Q: What chemical problem does this site on the cell shape determination protein CcmA, from Thermohalobacteraceae, pose for a nanobody?

A: It sets hydrophobic side chains on strands beside polar and charged loops. A binder has to cover greasy surface without leaving buried polar groups unpaired. Every structure and outcome here reflects a prediction of the interface, not a laboratory measurement.

Q: I number each chain sequentially, without an antibody scheme.

The target is: MSKSKSLMVLEKNALFQGTLNASGDIKINGIFKGDIYSANNVYISSTGKIIGNVEADNIIINGEVNGNIKAKTKIHLTENSILTGDIITKKFIIDRGAFFNGKCKRIN

The starting nanobody is: EVQLVESGGGLVQTGDSLRLSCAASGSTISLYTLAWFRQAPGKQRELVARVKPDGSTKYADFAKVRFTISRDTAKQTVYLQMSSLRPEDTAVYYCAVNEESITYWGQGTQVTVSS

The predicted pose of the binder on its target:
Amino acid sequence: MSKSKSLMVLEKNALFQGTLNASGDIKINGIFKGDIYSANNVYISSTGKIIGNVEADNIIINGEVNGNIKAKTKIHLTENSILTGDIITKKFIIDRGAFFNGKCKRIN
Amino acid sequence: EVQLVESGGGLVQTGDSLRLSCAASGSTISLYTLAWFRQAPGKQRELVARVKPDGSTKYADFAKVRFTISRDTAKQTVYLQMSSLRPEDTAVYYCAVNEESITYWGQGTQVTVSS
Repeated sequence: MSKSKSLMVLEKNALFQGTLNASGDIKINGIFKGDIYSANNVYISSTGKIIGNVEADNIIINGEVNGNIKAKTKIHLTENSILTGDIITKKFIIDRGAFFNGKCKRIN
Repeated sequence: EVQLVESGGGLVQTGDSLRLSCAASGSTISLYTLAWFRQAPGKQRELVARVKPDGSTKYADFAKVRFTISRDTAKQTVYLQMSSLRPEDTAVYYCAVNEESITYWGQGTQVTVSS
């Protein structure tokens, strides 16, 4: 792994509508309406809100997501997370305080 | 083991106020995060309001001014005070608690707001 990976950040109080496709990490602190695809990690902070679908290798949620989520390796709902929608992932972790409303499908 | 029973729903007019109650049994609600969600026909269930053990709250944008979440830990009850109701608030309202990484849901109470 000789290449470094970039980080794209949607800042707090920002609003974006569209499709985001990146090879590196994505951090959402603002409001994103649409679909997000990353070859690596996606982080939704406590101020972040996603209306749409998210696909990545690992997805860590500490904010709000309304849509379907697919992670090749892991989805982690931390204490401030609120997820409405279905998930597909190899590993699913829900911390104390998180709310999840949807169906979970495990993959091997 | 944990059971949540919502009550207080009904048919009301635009502009009315309504208080929803959620009685919890098998839980010490002061220790856990509590929430109200709602689901309108054909829509996904969405957050209305959340309260953490430390008393901090979060509201959906549509609820920030018109709705208030509160709790009475002595009665093991969580409330949703709704004011200035609109037809768009018509939905089934659900109480929820996250206890030890498990989310428990009530069966819901119907709120219908006529014009």

How do N98R and T103N fare in the binder's CDR3?

A: The design underperforms the start in silico. Neither has a reliably predicted binding position, so contacts cannot explain the difference.

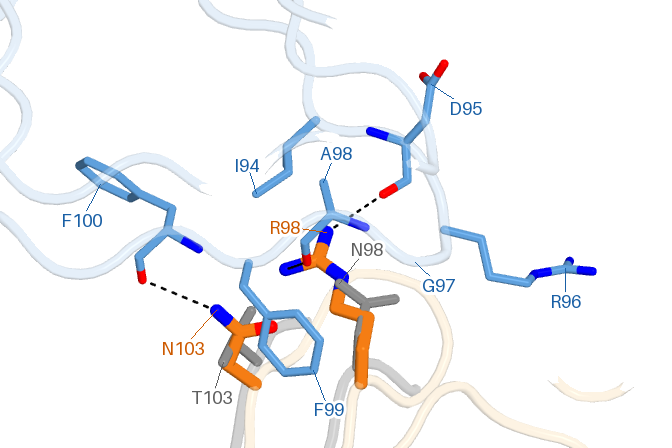
N98R and T103N near the target's Ile94 to Phe100, with old side chains gray, new ones orange and target residues blue. Throughout, dashed lines are the polar contacts of just the one model drawn; only those that persist from model to model count as bonds in the text.

Q: What about E100I, also in CDR3?

A: Computed binding goes down. A hydrophobic side chain replaces an acid, but the nanobody's placement stays uncertain.

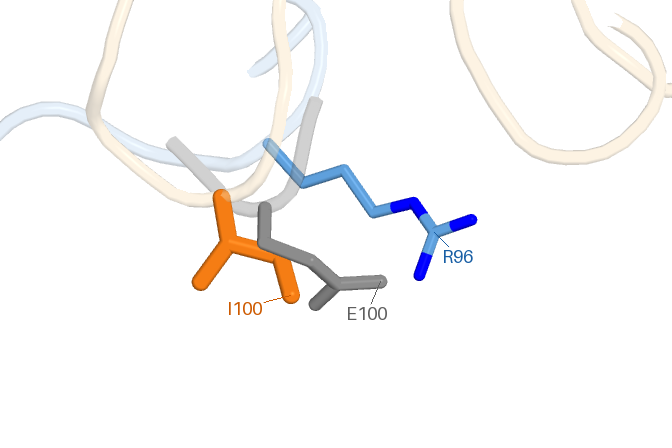
E100I with the target's Arg96.

Q: And A96S with E100S?

A: The pair is predicted to be deleterious. Both CDR3 positions gain a small hydroxyl side chain, and no dependable interface emerges.

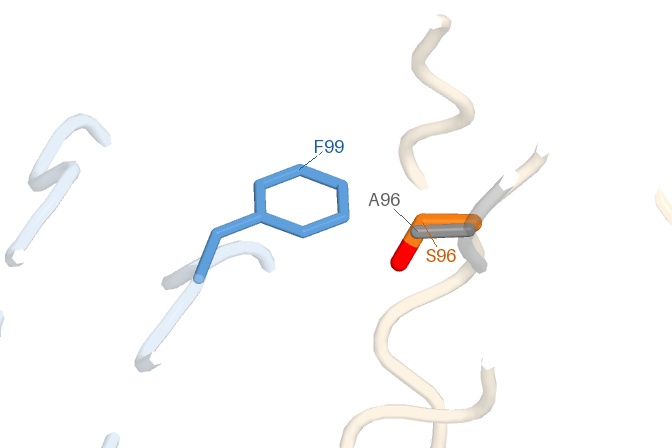
A96S with the target's Phe99.

Q: What happens with R50Y in CDR2 and T103Q in CDR3?

A: This design underperforms in silico. It trades a positive charge for an aromatic ring and threonine for a longer amide, with docking still unresolved.

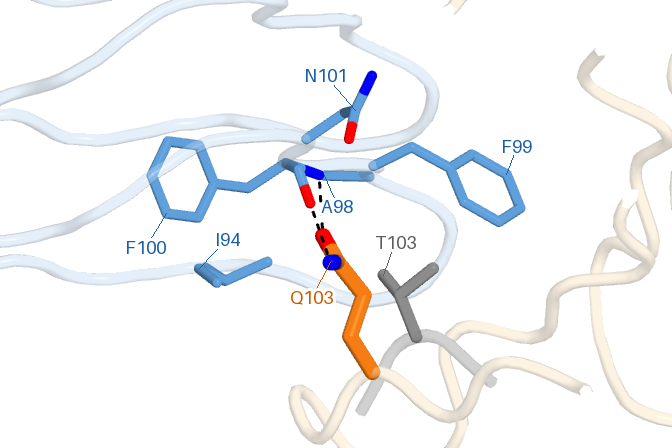
T103Q with the target's Ile94 and Ala98 to Asn101.

Q: How does N98R do alongside E100T?

A: Computed binding falls. CDR3 gains a positive charge and loses a negative one, but there are no trustworthy contacts to interpret.

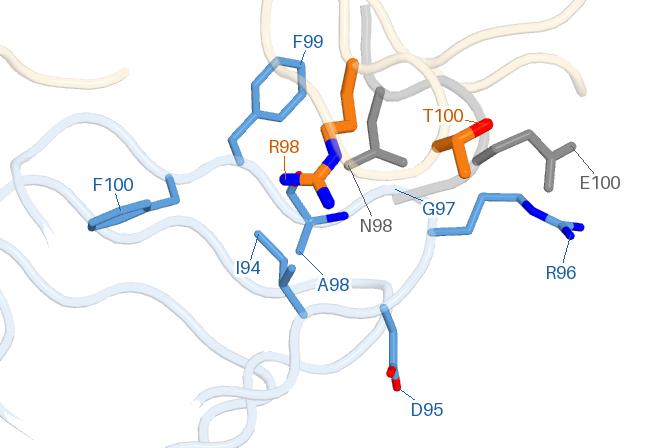
N98R and E100T with the target's Ile94 to Phe100.

Q: Suppose T33F, R50G and E100D change all three CDRs?

A: Together they are predicted to be deleterious. They add a ring, remove a long basic side chain and shorten an acid. The binding position remains unclear, and none can be blamed individually.

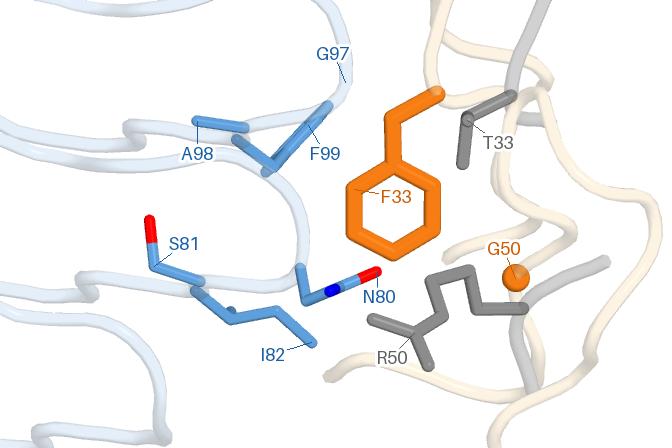
T33F and R50G with the target's Asn80, Ile82, Gly97 and Phe99.

Q: What of K52V in CDR2, with A96D and N98F in CDR3?

A: The combination underperforms in silico. Two polar side chains become hydrophobic and an alanine becomes acidic, without anchoring the nanobody convincingly.

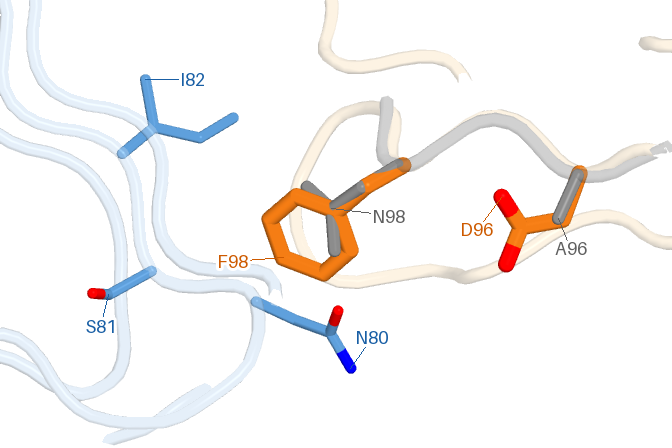
N98F and A96D with the target's Asn80, Ser81 and Ile82, the old binder overlaid on the new pose.

Q: And R50K alone?

A: Computed binding drops. CDR2 keeps its charge while losing the guanidinium group, but the placement is too doubtful to suggest a reason.

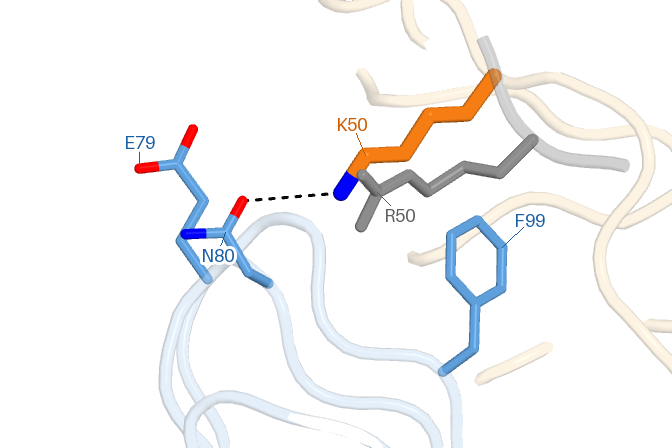
R50K with the target's Glu79, Asn80 and Phe99.

Q: How about T33I in CDR1?

A: It is predicted to be deleterious. Isoleucine keeps threonine's branching and lacks its hydroxyl. No firm pose appears, and the start remains the running best.

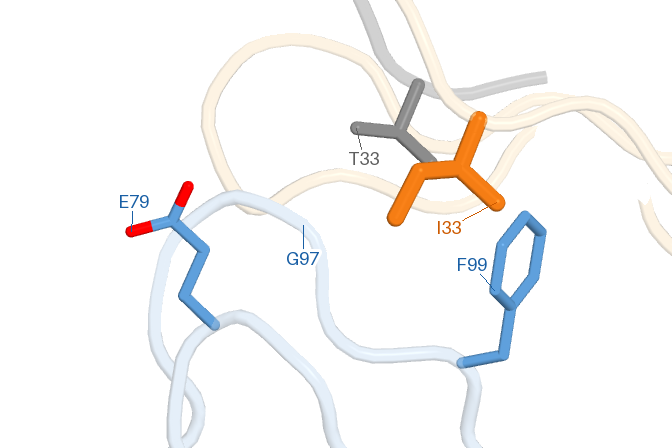
T33I with the target's Glu79, Gly97 and Phe99.

Q: What do E100N and I102R do in CDR3?

A: The design outperforms the start in silico and becomes the running best. The nanobody now has a pose that can be interpreted, yet neither new residue touches the target consistently. The loop's more positive charge or an altered shape might matter, but contacts do not explain the gain, and neither substitution is isolated.

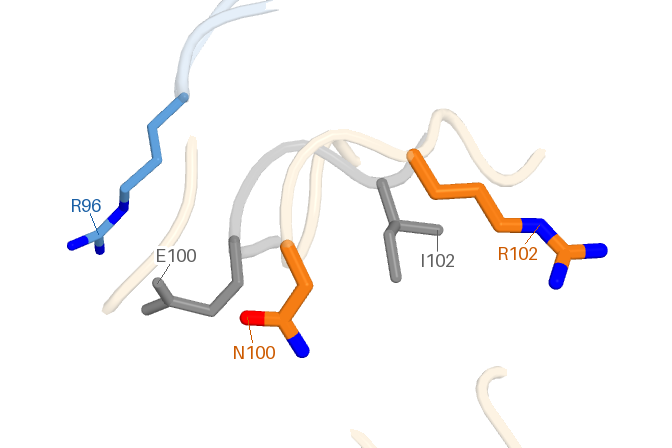
E100N and I102R with the target's Arg96.

Q: On that background, what does N98T do?

A: Computed binding goes up sharply, and the substitution is carried forward. The binder's Asn98 hydrogen bonds to the backbone of the target's Gly97 and Ala98, resting against both and Phe99. Thr98 keeps the bond to Ala98 and lies against the target's Ile94 instead.

Elsewhere, the binder's Trp105 gains a hydrogen bond to the backbone of the target's Phe100. The binder's Arg50 leaves the target's Phe99, and its Ser101 loses a bond to the backbone of the target's Ile94. Compact threonine offers both a hydroxyl and a methyl group, which plausibly suits a spot where polar backbone adjoins a hydrophobic side chain.

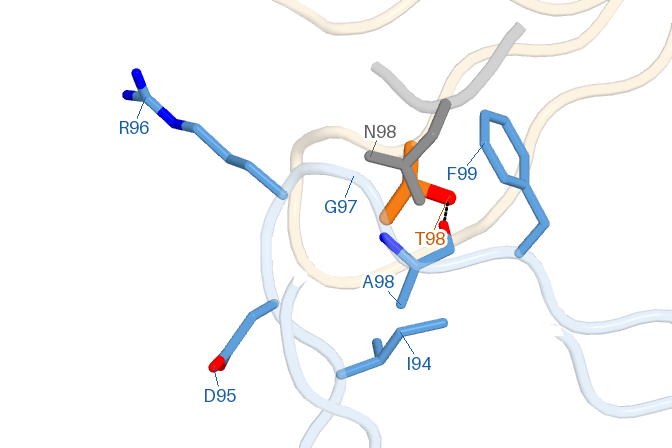
N98T with the target's Ile94 to Phe99.

Q: What about A96F in the same loop?

A: It underperforms the running best in silico by a wide margin. The binder's Ala96 sits against the target's Phe99. Phenylalanine reaches that ring too, but the nanobody adopts a different pose. The original arrangement probably has little room for extra bulk here.

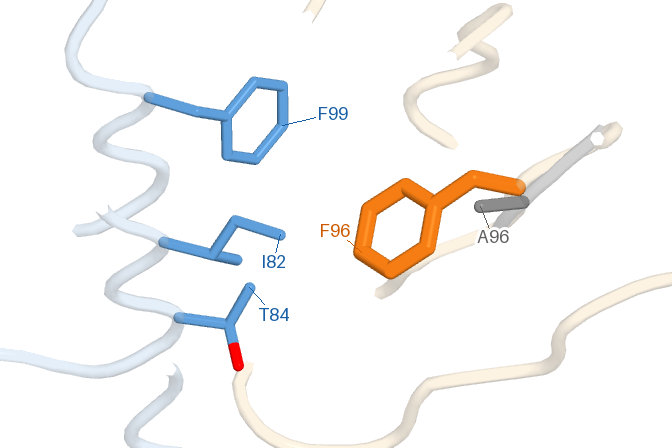
A96F with the target's Ile82, Thr84 and Phe99, the old binder overlaid on the new pose.

Q: And T98Q?

A: It is predicted to be strongly deleterious. Glutamine gives up threonine's contact with the target's Ile94 and its bond to Ala98. It bonds to the Gly97 backbone instead and lies along Gly97, Ala98 and Phe99, much as asparagine does.

The binder's Thr33 loses touch with the target's Gly97, and its Trp105 loses the bond to the target's Phe100. A new salt bridge from the binder's Lys58 to the target's Glu64 does not compensate. The longer amide seems to seat the nanobody less well.

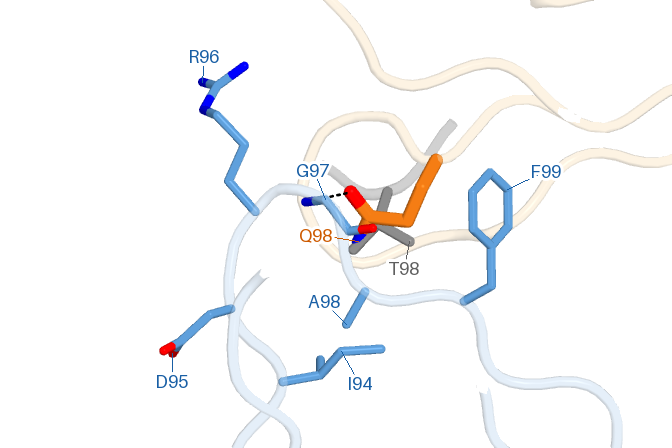
T98Q with the target's Ile94 to Phe99.

Q: How does T98Y fare?

A: Computed binding goes down steeply. Threonine's hold on the target's Ile94 and Ala98 gives way to an uncertain placement of the whole nanobody. Tyrosine also has a hydroxyl, but carries it on a large ring that probably does not fit.

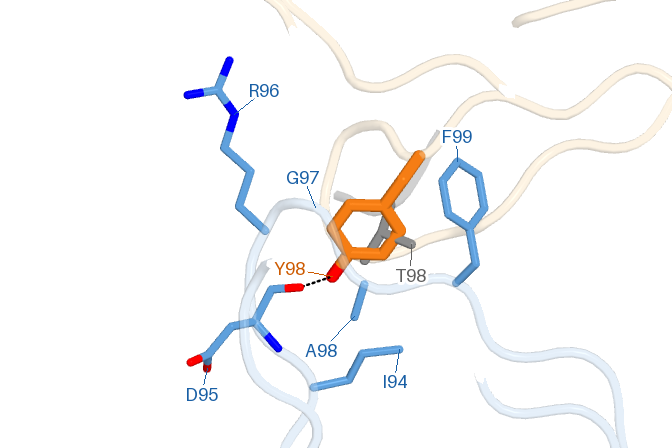
T98Y with the target's Ile94 to Phe99.

Q: What about T98F?

A: This design also underperforms heavily in silico. No dependable contacts replace threonine's with the target's Ile94 and Ala98. Hydrophobicity alone apparently does not suffice, and both aromatic results point to a size limit. The running best keeps Thr98.

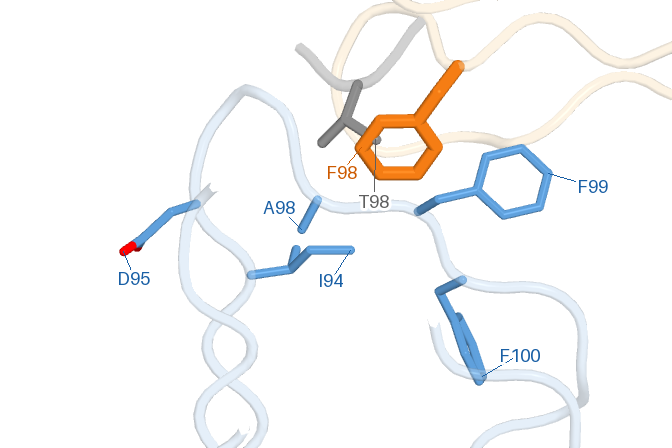
T98F with the target's Ile94, Asp95, Ala98, Phe99 and Phe100.

Q: What happens with V51I and K52R in CDR2, plus S101N in CDR3?

A: The set is predicted to be beneficial and is kept. Binder position 51 makes no persistent target contact as valine or isoleucine. The binder's Lys52 hydrogen bonds to the target's Asn80, while Arg52 keeps that bond and adds a salt bridge to Glu79. The binder's Ser101 only grazes the target's Ile94, whereas asparagine there bonds to the backbone of Phe92 and Ile94.

Arginine's broad charged group can engage neighboring partners, and an amide can both donate and accept hydrogen bonds along a strand. Either could contribute, but the substitutions arrive together, so none earns the credit alone.

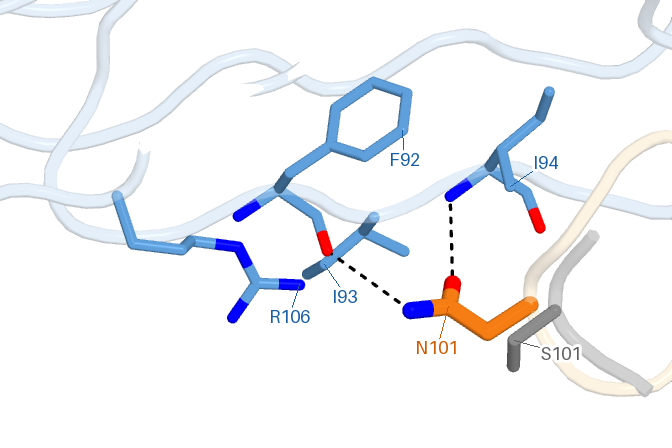
S101N with the target's Phe92, Ile93, Ile94 and Arg106.

Q: Which design is best overall?

A: That one, carrying V51I, K52R, N98T, E100N, S101N and I102R. It far outperforms the start in silico, and its interface is predicted with confidence.

Its sequence is: EVQLVESGGGLVQTGDSLRLSCAASGSTISLYTLAWFRQAPGKQRELVARIRPDGSTKYADFAKVRFTISRDTAKQTVYLQMSSLRPEDTAVYYCAVTENNRTYWGQGTQVTVSS

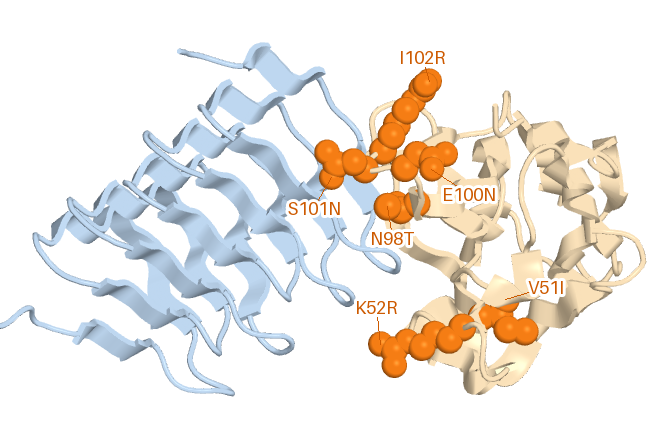
The final complex, with the target pale blue, the binder pale orange and side chains that differ from the start as orange spheres.

Q: What does this target want from a binder?

A: The predictions favor covering the target's Phe99 and Ile82 with largely nonpolar surfaces. The binder's Thr33, Ala35, Phe37, Ala96 and Thr103 surround Phe99, while its framework Phe37 and Leu47 meet Ile82.

They also favor hydrogen bonds to the target's backbone, from the binder's Thr98 to Ala98, from its Asn101 to Phe92 and Ile94, and from its Thr103 and Trp105 to Phe100. The clearest preference is at binder position 98, where small, branched threonine also reaches the target's Ile94.

Around that core, the binder's Arg52 supplies charge and hydrogen bonding for the target's Glu79 and Asn80. The binder's Leu31 and Tyr32 engage the target's Arg96, and its Arg45 and Trp105 rest on the target's Asn101.

The predictions disfavor a bulky ring at binder position 96, and amides or aromatic rings at 98. The substitutions made before any pose settles say little about what their positions tolerate in the finished interface.